Mutating a minibinder against a bacterial DJ-1/PfpI protein

The target was a bacterial protein containing a DJ-1/PfpI domain. Its binding site combined helices and adjoining loops, with exposed hydrophobic side chains among polar and charged ones.

Target sequence: MVVTSADKFDDHHKTGVWFEEFAVPYLDFLNNGYIVTVASPKGGAAPIDPRSEHILENIKWKEAKKALNDTVPINTVDFTLYDALVLPGGHGPILDLYKDQDLAEIIRDFSKRHKLIAAICHGPAGLLSAKTDENIPFVNGRKVTAFTNDEEAEAKMNNLVPFFVEDALKDAGAFFMQEPEGEINVIEDDNLITAQNYQSSEQFAQAIINYLDRE

Starting minibinder, 64 residues: RELRMAIRVVLVETGDGVKWVIIVELDGRESRFTFDTVEDMQEALRPLVALRRAIRRLNRRRRR

Structure prediction before any mutation:
Amino acid sequence: MVVTSADKFDDHHKTGVWFEEFAVPYLDFLNNGYIVTVASPKGGAAPIDPRSEHILENIKWKEAKKALNDTVPINTVDFTLYDALVLPGGHGPILDLYKDQDLAEIIRDFSKRHKLIAAICHGPAGLLSAKTDENIPFVNGRKVTAFTNDEEAEAKMNNLVPFFVEDALKDAGAFFMQEPEGEINVIEDDNLITAQNYQSSEQFAQAIINYLDRE
Amino acid sequence: RELRMAIRVVLVETGDGVKWVIIVELDGRESRFTFDTVEDMQEALRPLVALRRAIRRLNRRRRR
Repeated sequence: MVVTSADKFDDHHKTGVWFEEFAVPYLDFLNNGYIVTVASPKGGAAPIDPRSEHILENIKWKEAKKALNDTVPINTVDFTLYDALVLPGGHGPILDLYKDQDLAEIIRDFSKRHKLIAAICHGPAGLLSAKTDENIPFVNGRKVTAFTNDEEAEAKMNNLVPFFVEDALKDAGAFFMQEPEGEINVIEDDNLITAQNYQSSEQFAQAIINYLDRE
Repeated sequence: RELRMAIRVVLVETGDGVKWVIIVELDGRESRFTFDTVEDMQEALRPLVALRRAIRRLNRRRRR
């Protein structure tokens, strides 16, 4: 799992990992006997979006939070040992992951090897880092979802974000698939699984598990 | 009869704190392995995952 290292838009507007989008898949993967490495661009403590911290009262969430306290730097991971790349959201990915060159290399290798790539909410912004050898965006011609423009407006973030993930994916040539704001939406396009929002976290995790068990 | 291996991991609250428990079911028998940390649990999980993969490969060869 690769999470953002970005903790703020500016000194007045905090961001980070949306905790549920990390913790639900993380625990579901472990419960199903998967080995999970948690990485970030900077390594060390990954920031958590303060708006997502209200669920931290349960012991299982406290244990999942420990995995974010000591993340591995992306550039130190031998990604050839892994079957899936998973990108949780929160607004952080639109600040760092969308242009991360170490992440771009992982996405390109996973695409060539037909390994699973999965992203939720703003995590699909990380897919924008990658282009093919022909300099074509990785998402070109792919069916995807992400946090929608309507959801940005509902969250009152539309005047703060440097770009809209929905628009950026469309501009990169993706076929954007959406449900109404807050509705569960998970899209599988071959080896690419995307989910719209934090409400989709359980269905997103289950889609990944089902994909990996199919083989 | 095919040999089947199932692996689950659960979090358990005890009087001594939180424990990570690997639950392995193999040939109708259940084994449990308890760890204080997720790191130690995952290190122990690696060979169990490798064994499950080997069993799945063996079962595919028998289905041919």

The site included target Leu30, Asn31, Asn32, Ile59, Lys60, Glu63 and Asp213 in helices, and Gly33, Ile35, Val36, Asp83 and Glu215 in loops. The binder faced it with two strands and a helix. All structures and outcomes here are a model's predictions, plausible but untested by experiment. Each trial mutated the best design so far, called the reference.

Trial 1 changed leucine 11 to proline and glutamate 13 to aspartate in the binder's first strand. Leu11 had rested against target Lys60 and Glu63, while Glu13 grazed target Ile59. The result was a large predicted loss, and the starting design remained the reference. The variant could not be placed reliably on the target. Proline lacks a backbone amide hydrogen and may have disrupted the strand, although it was not tested alone.

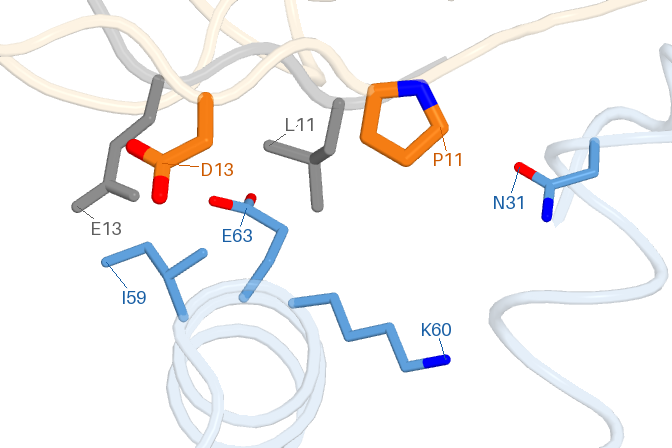
Leucine 11 to proline and glutamate 13 to aspartate, with old side chains gray, new ones orange, and target Asn31, Ile59, Lys60 and Glu63 blue. Only one of the repeated predictions is pictured each time, with dashes for its possible hydrogen bonds; the text counts only contacts that most of the models share.

Trial 2 changed arginine 1 to glycine, in a loop without lasting target contact, and leucine 11 to isoleucine, beside target Lys60 and Glu63. This was a better predicted binder and became the reference. Ile11 kept both contacts, while binder Arg52 gained a hydrogen bond to the backbone of target Asn32 and binder Arg56 a salt bridge to target Asp213. Isoleucine's beta branching suits strands and may have helped, but the two mutations could not be separated.

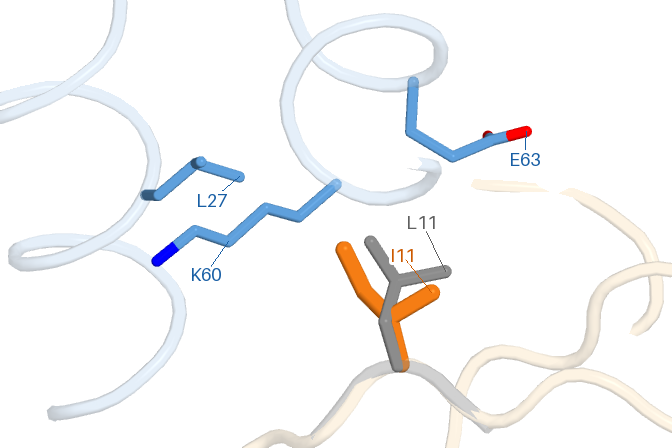
Leucine 11 to isoleucine, beside target Leu27, Lys60 and Glu63.

Trial 3 changed isoleucine 7 to glutamine in the first strand, with glutamine 42 to phenylalanine and arginine 52 to tyrosine in the helix. Ile7 had covered target Gly33. Gln42 had lain against target Leu30 and Ile35 and hydrogen-bonded to the Val36 backbone, while Arg52 bonded to the target backbone at Asn32 and Gly33. The variant scored far below the reference, with no dependable bound structure. Rigid rings probably could not reproduce the bonds made by flexible polar side chains.

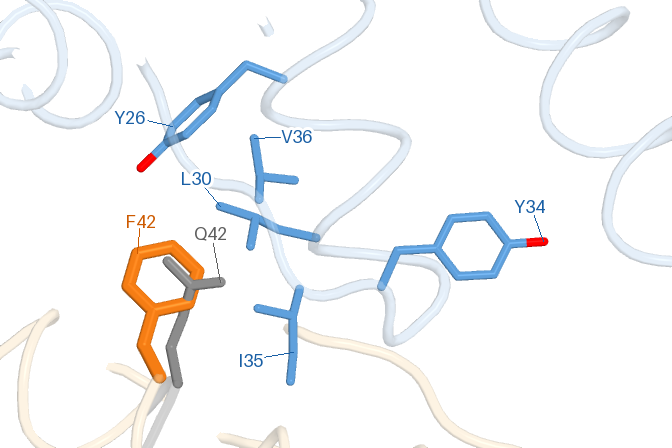
Glutamine 42 to phenylalanine, near target Leu30, Ile35 and Val36.

Trial 4 changed tryptophan 20 to aspartate and arginine 56 to leucine. From the second strand, Trp20 had contacted target Leu30 and Glu63, hydrogen-bonding to the latter; Arg56 had paired with target Asp213. Together the mutations were predicted to weaken binding greatly, leaving the binder's position uncertain. Likely causes included swapping a broad ring for a negative charge near a glutamate, and removing the charge needed for the salt bridge.

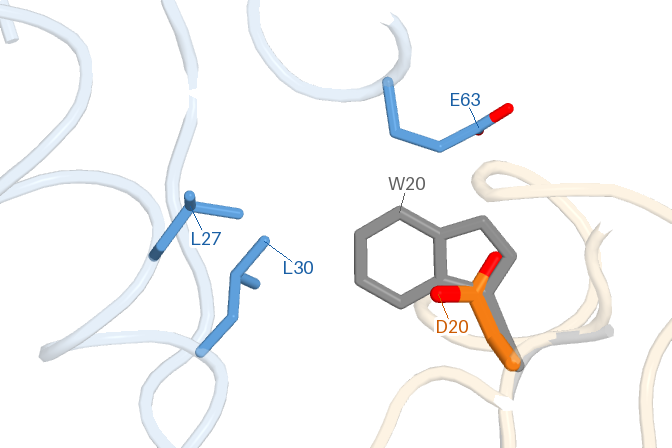
Tryptophan 20 to aspartate, with target Leu27, Leu30 and Glu63.

Trial 5 changed valine 9 to glutamate, valine 38 to alanine and leucine 45 to methionine. Val9, in the first strand, had touched target Leu30 and shared a backbone hydrogen bond with target Asn31. In the helix, Val38 had skimmed target Tyr26 and Leu30, and Leu45 had covered target Gly33 and Ile35. A large predicted loss followed, and no convincing complex emerged. Placing a charge against the target's leucine was one plausible cause.

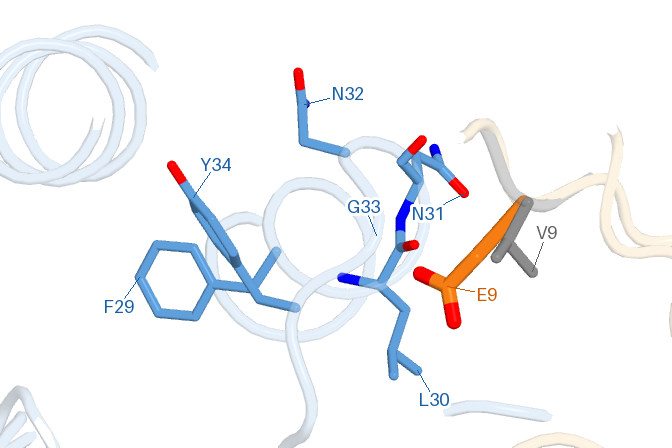
Valine 9 to glutamate, near target Leu30, Asn31 and Gly33.

Trial 6 changed isoleucine 11 to tyrosine and arginine 60 to lysine. Ile11 had met target Lys60 and Glu63, and Arg60, late in the helix, had bonded to the backbone of target Glu215. The variant was a much poorer predicted binder. Tyr11 kept the packing and added a hydrogen bond to the backbone of target Lys60, but binder Trp20 lost its bond to target Glu63, and the new lysine only grazed target Glu215. The bulky tyrosine may have disturbed the tryptophan; an added bond did not guarantee a gain.

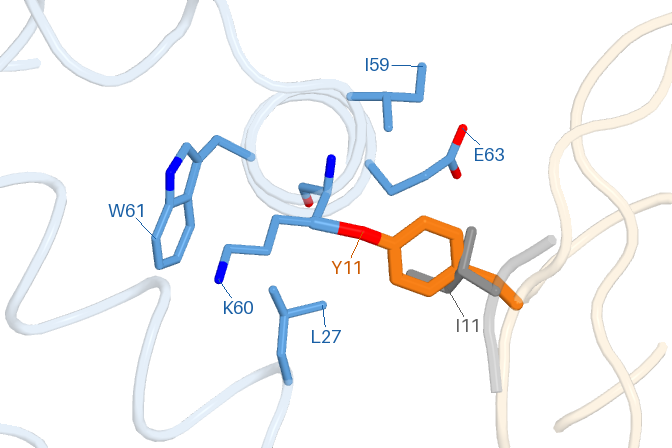
Isoleucine 11 to tyrosine, beside target Ile59, Lys60 and Glu63.

Trial 7 changed isoleucine 11 to glutamate, glutamine 42 to leucine and valine 49 to tyrosine. Ile11 had adjoined target Lys60 and Glu63, Gln42 had bonded to target Val36, and Val49 had leaned from the helix onto target Ile35. This design was predicted to bind far more weakly and had no clear placement. Charge repulsion at binder position 11, a missing hydrogen bond at 42 and crowding at 49 were all possible.

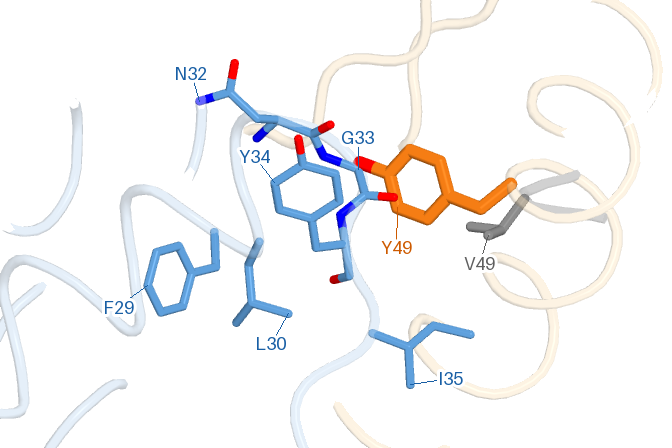
Valine 49 to tyrosine, near target Gly33, Tyr34 and Ile35.

Trial 8 changed aspartate 16 to glutamate in a loop, with glutamate 43 to aspartate and arginine 56 to lysine in the helix. Only Arg56 had held a steady contact, its bridge to target Asp213. Predicted binding was essentially unchanged, and the reference stayed. Lys56 scarcely reached that aspartate, suggesting that the bridge was dispensable here, where every charge was preserved.

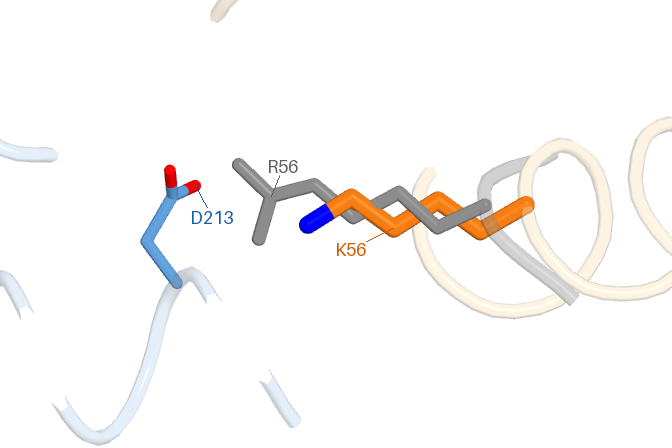
Arginine 56 to lysine, opposite target Asp213.

Trial 9 changed arginine 8 to leucine, valine 9 to methionine and tryptophan 20 to asparagine, all in the strands. Arg8 had brushed target Asn31, while Val9 and Trp20 both pressed on target Leu30. The design scored far below the reference, and its bound arrangement was unresolved. A longer side chain at binder position 9 and a small polar one at 20 probably spoiled the fit around that leucine.

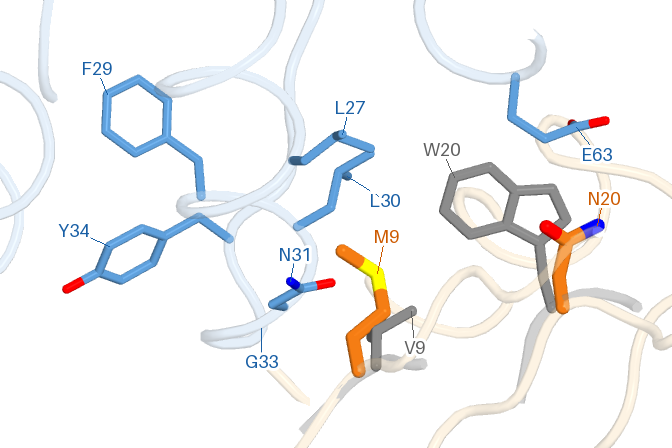
Valine 9 to methionine and tryptophan 20 to asparagine, with target Leu30, Asn31 and Glu63.

Trial 10 changed arginine 8 to glutamate, glutamine 42 to glutamate and arginine 52 to phenylalanine. Arg8 had lightly contacted target Asn31, and the other two had bonded to the target backbone. The predicted loss was large, with no trustworthy complex to inspect. Neither charged glutamate nor phenylalanine has a side chain that donates hydrogen bonds, so target carbonyls may have lost their partners.

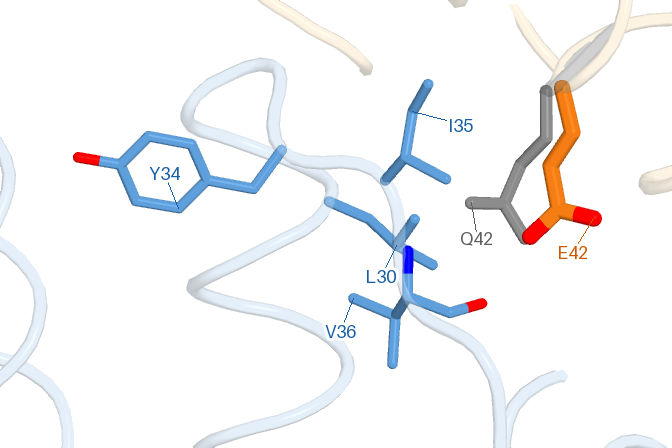
Glutamine 42 to glutamate, beside target Leu30, Ile35 and Val36.

Trial 11 changed methionine 41 to glutamine and valine 49 to alanine in the helix. Met41 had just reached target Leu30, and Val49 had rested on target Ile35. The pair was predicted to weaken binding sharply, and the binder found no definite position. Both mutations reduced hydrophobic surface, which may have mattered to the interface or to the binder's own fold.

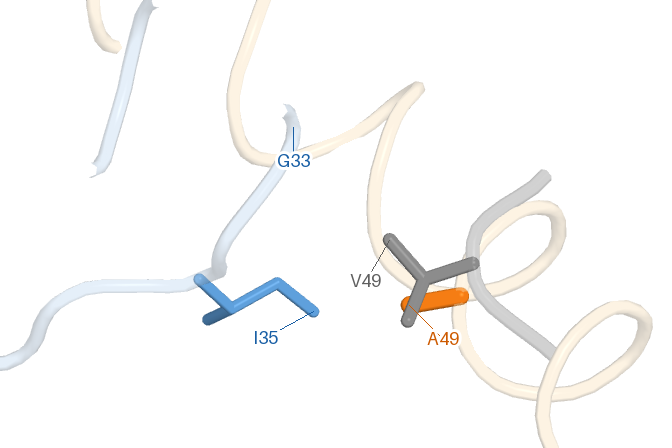
Valine 49 to alanine, with target Gly33 and Ile35.

Trial 12 changed arginines 8, 53 and 56 to lysine. Arg8 had grazed target Asn31, while Arg53 and Arg56 had bridged from the helix to target Asp83 and Asp213, respectively. The variant scored above the reference and replaced it. The lysines kept the same contacts, which therefore did not explain the gain. The lysine at 56 had also appeared in trial 8, without a gain or a salt bridge, so its behavior seemed to depend on context.

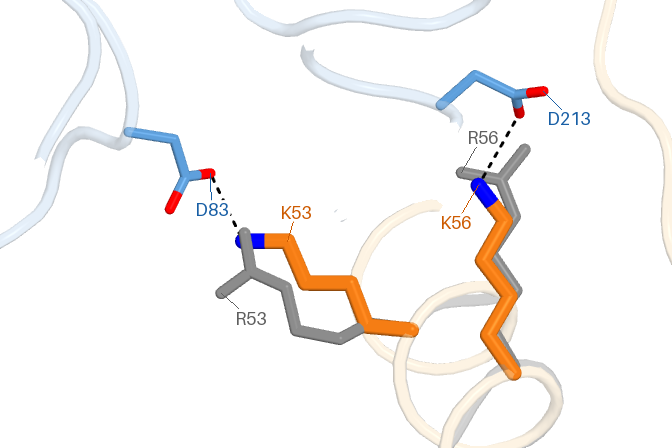
Arginines 53 and 56 to lysine, opposite target Asp83 and Asp213.

Trial 13 changed arginine 52 to asparagine and arginine 60 to histidine. Arg52 had bonded to the backbone of target Asn32 and Gly33; Arg60 by now only skimmed target Glu215. This was a poorer predicted binder. Neither new residue held a steady contact. Binder Glu13 settled against target Ile59, but binder Ile7, Ile11 and Lys56 lost contacts with target Gly33, Glu63 and Asp213, respectively. Asparagine was probably too short to reach the backbone, perhaps letting the binder shift.

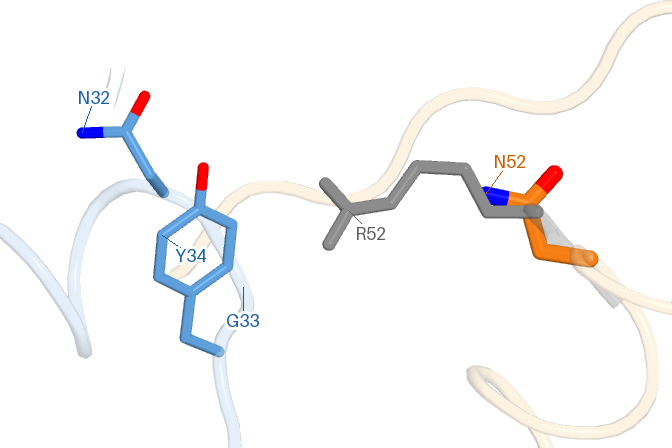
Arginine 52 to asparagine, near target Asn32, Gly33 and Tyr34.

Trial 14 changed lysine 8 to aspartate, valine 9 to histidine and glutamine 42 to methionine. Lys8 had brushed target Asn31, while Val9 and Gln42 had contacted target Leu30 and bonded to the target backbone. The variant was predicted to bind much more weakly and could not be positioned with confidence. Methionine could not replace glutamine's amide, and histidine may have fitted badly in valine's space.

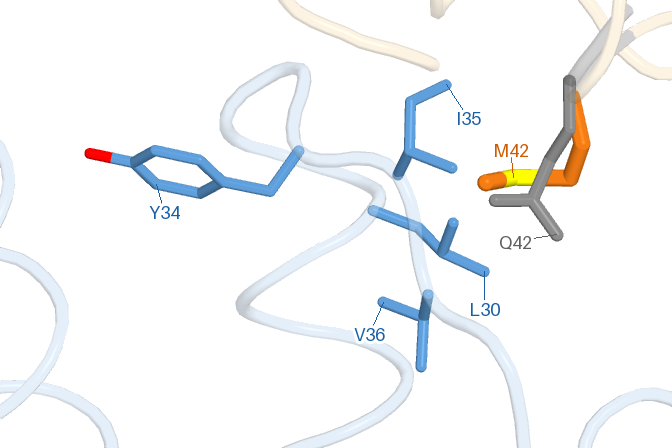
Glutamine 42 to methionine, with target Leu30, Ile35 and Val36.

Trial 15 changed valine 10 to glutamate in the first strand, phenylalanine 35 to alanine in the third, and aspartate 40 to glutamate in the helix. None had touched the target consistently. The combination gave a predicted gain and became the reference. Glu10 grazed target Asn31 and binder Met41 now packed against target Leu30, although binder Trp20 lost its hydrogen bond to target Glu63. The benefit may have been indirect, through an adjustment of the fold, and no single mutation could be credited.

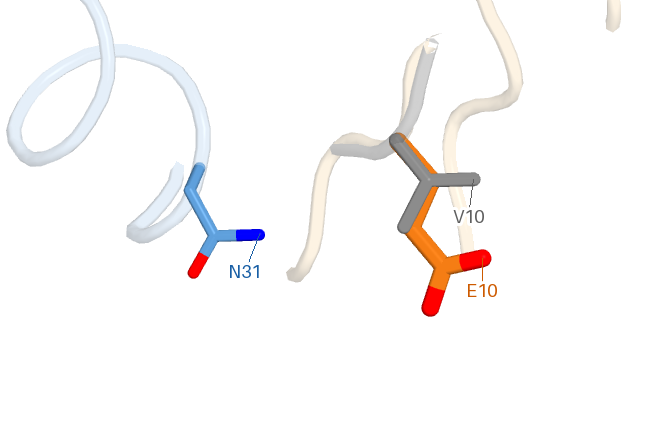
Valine 10 to glutamate, beside target Asn31.

Trial 16 changed isoleucine 7 to tyrosine, valine 9 to asparagine and methionine 41 to valine. Ile7 had covered target Gly33, Val9 target Leu30 and Asn31, and Met41 target Leu30. The design scored far below the reference. Tyr7 kept its contact, and Asn9 retained the backbone pairing but hydrogen-bonded to the backbone of target Leu30 instead of packing against it. Val41 lost touch with that leucine, although binder Val38 now met it. Binder Lys8 and Arg52 lost bonds to target Asn32, and binder Trp20 left target Glu63. The new contacts apparently could not repay the lost packing and bonds.

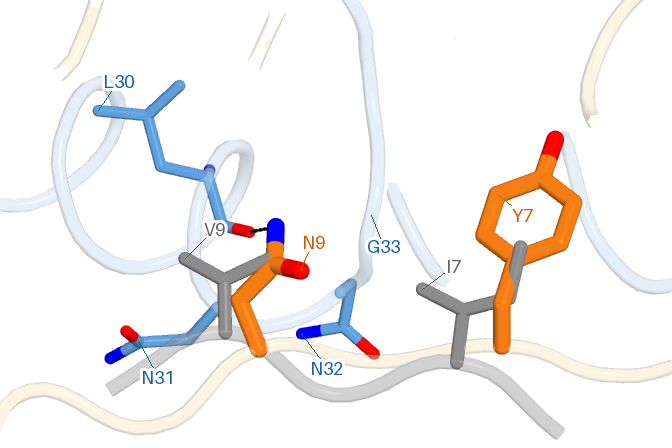
Valine 9 to asparagine and isoleucine 7 to tyrosine, with target Leu30, Asn31, Asn32 and Gly33.

The best design came from trial 15 and also carried the mutations of trials 2 and 12. It was a far better predicted binder than the start, with a confidently modelled interface.

Final sequence: GELRMAIKVEIVETGDGVKWVIIVELDGRESRFTADTVEEMQEALRPLVALRKAIKRLNRRRRR

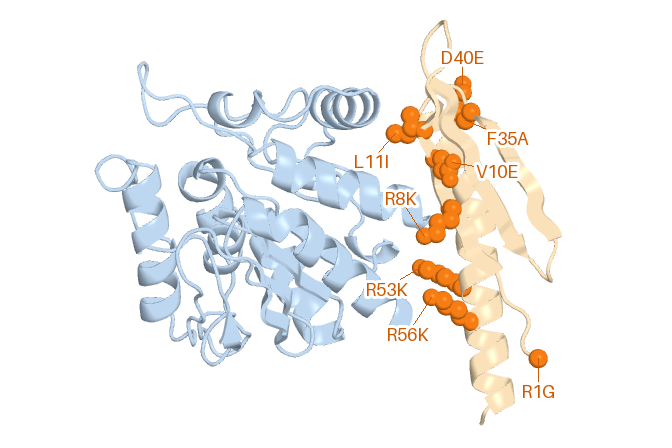
The whole final complex, with the target pale blue, the binder pale orange and side chains that differ from the start as orange spheres.

Against this target, the predictions favored a hydrophobic center: binder Val9, Trp20 and Met41 around target Leu30, and binder Ile7, Leu45 and Val49 over target Gly33 and Ile35. Beside it, the aliphatic Ile11 and Val18 of the binder lay against the target helix bearing Ile59, Lys60 and Glu63. They also favored hydrogen bonds to the target backbone from the binder's backbone at 9, a glutamine amide at 42 and a long arginine at 52, with positive side chains at 53 and 56 facing target Asp83 and Asp213.

The predictions disfavored designs with polar or larger residues at binder position 9, proline, glutamate or tyrosine at 11, small polar residues at 20, or replacements for Met41, Gln42, Val49 or Arg52. These mutations came in groups, so each individual preference remained an inference. The predicted gains came from designs that left the central side chains intact, with conservative swaps at the rim or changes outside the contact surface.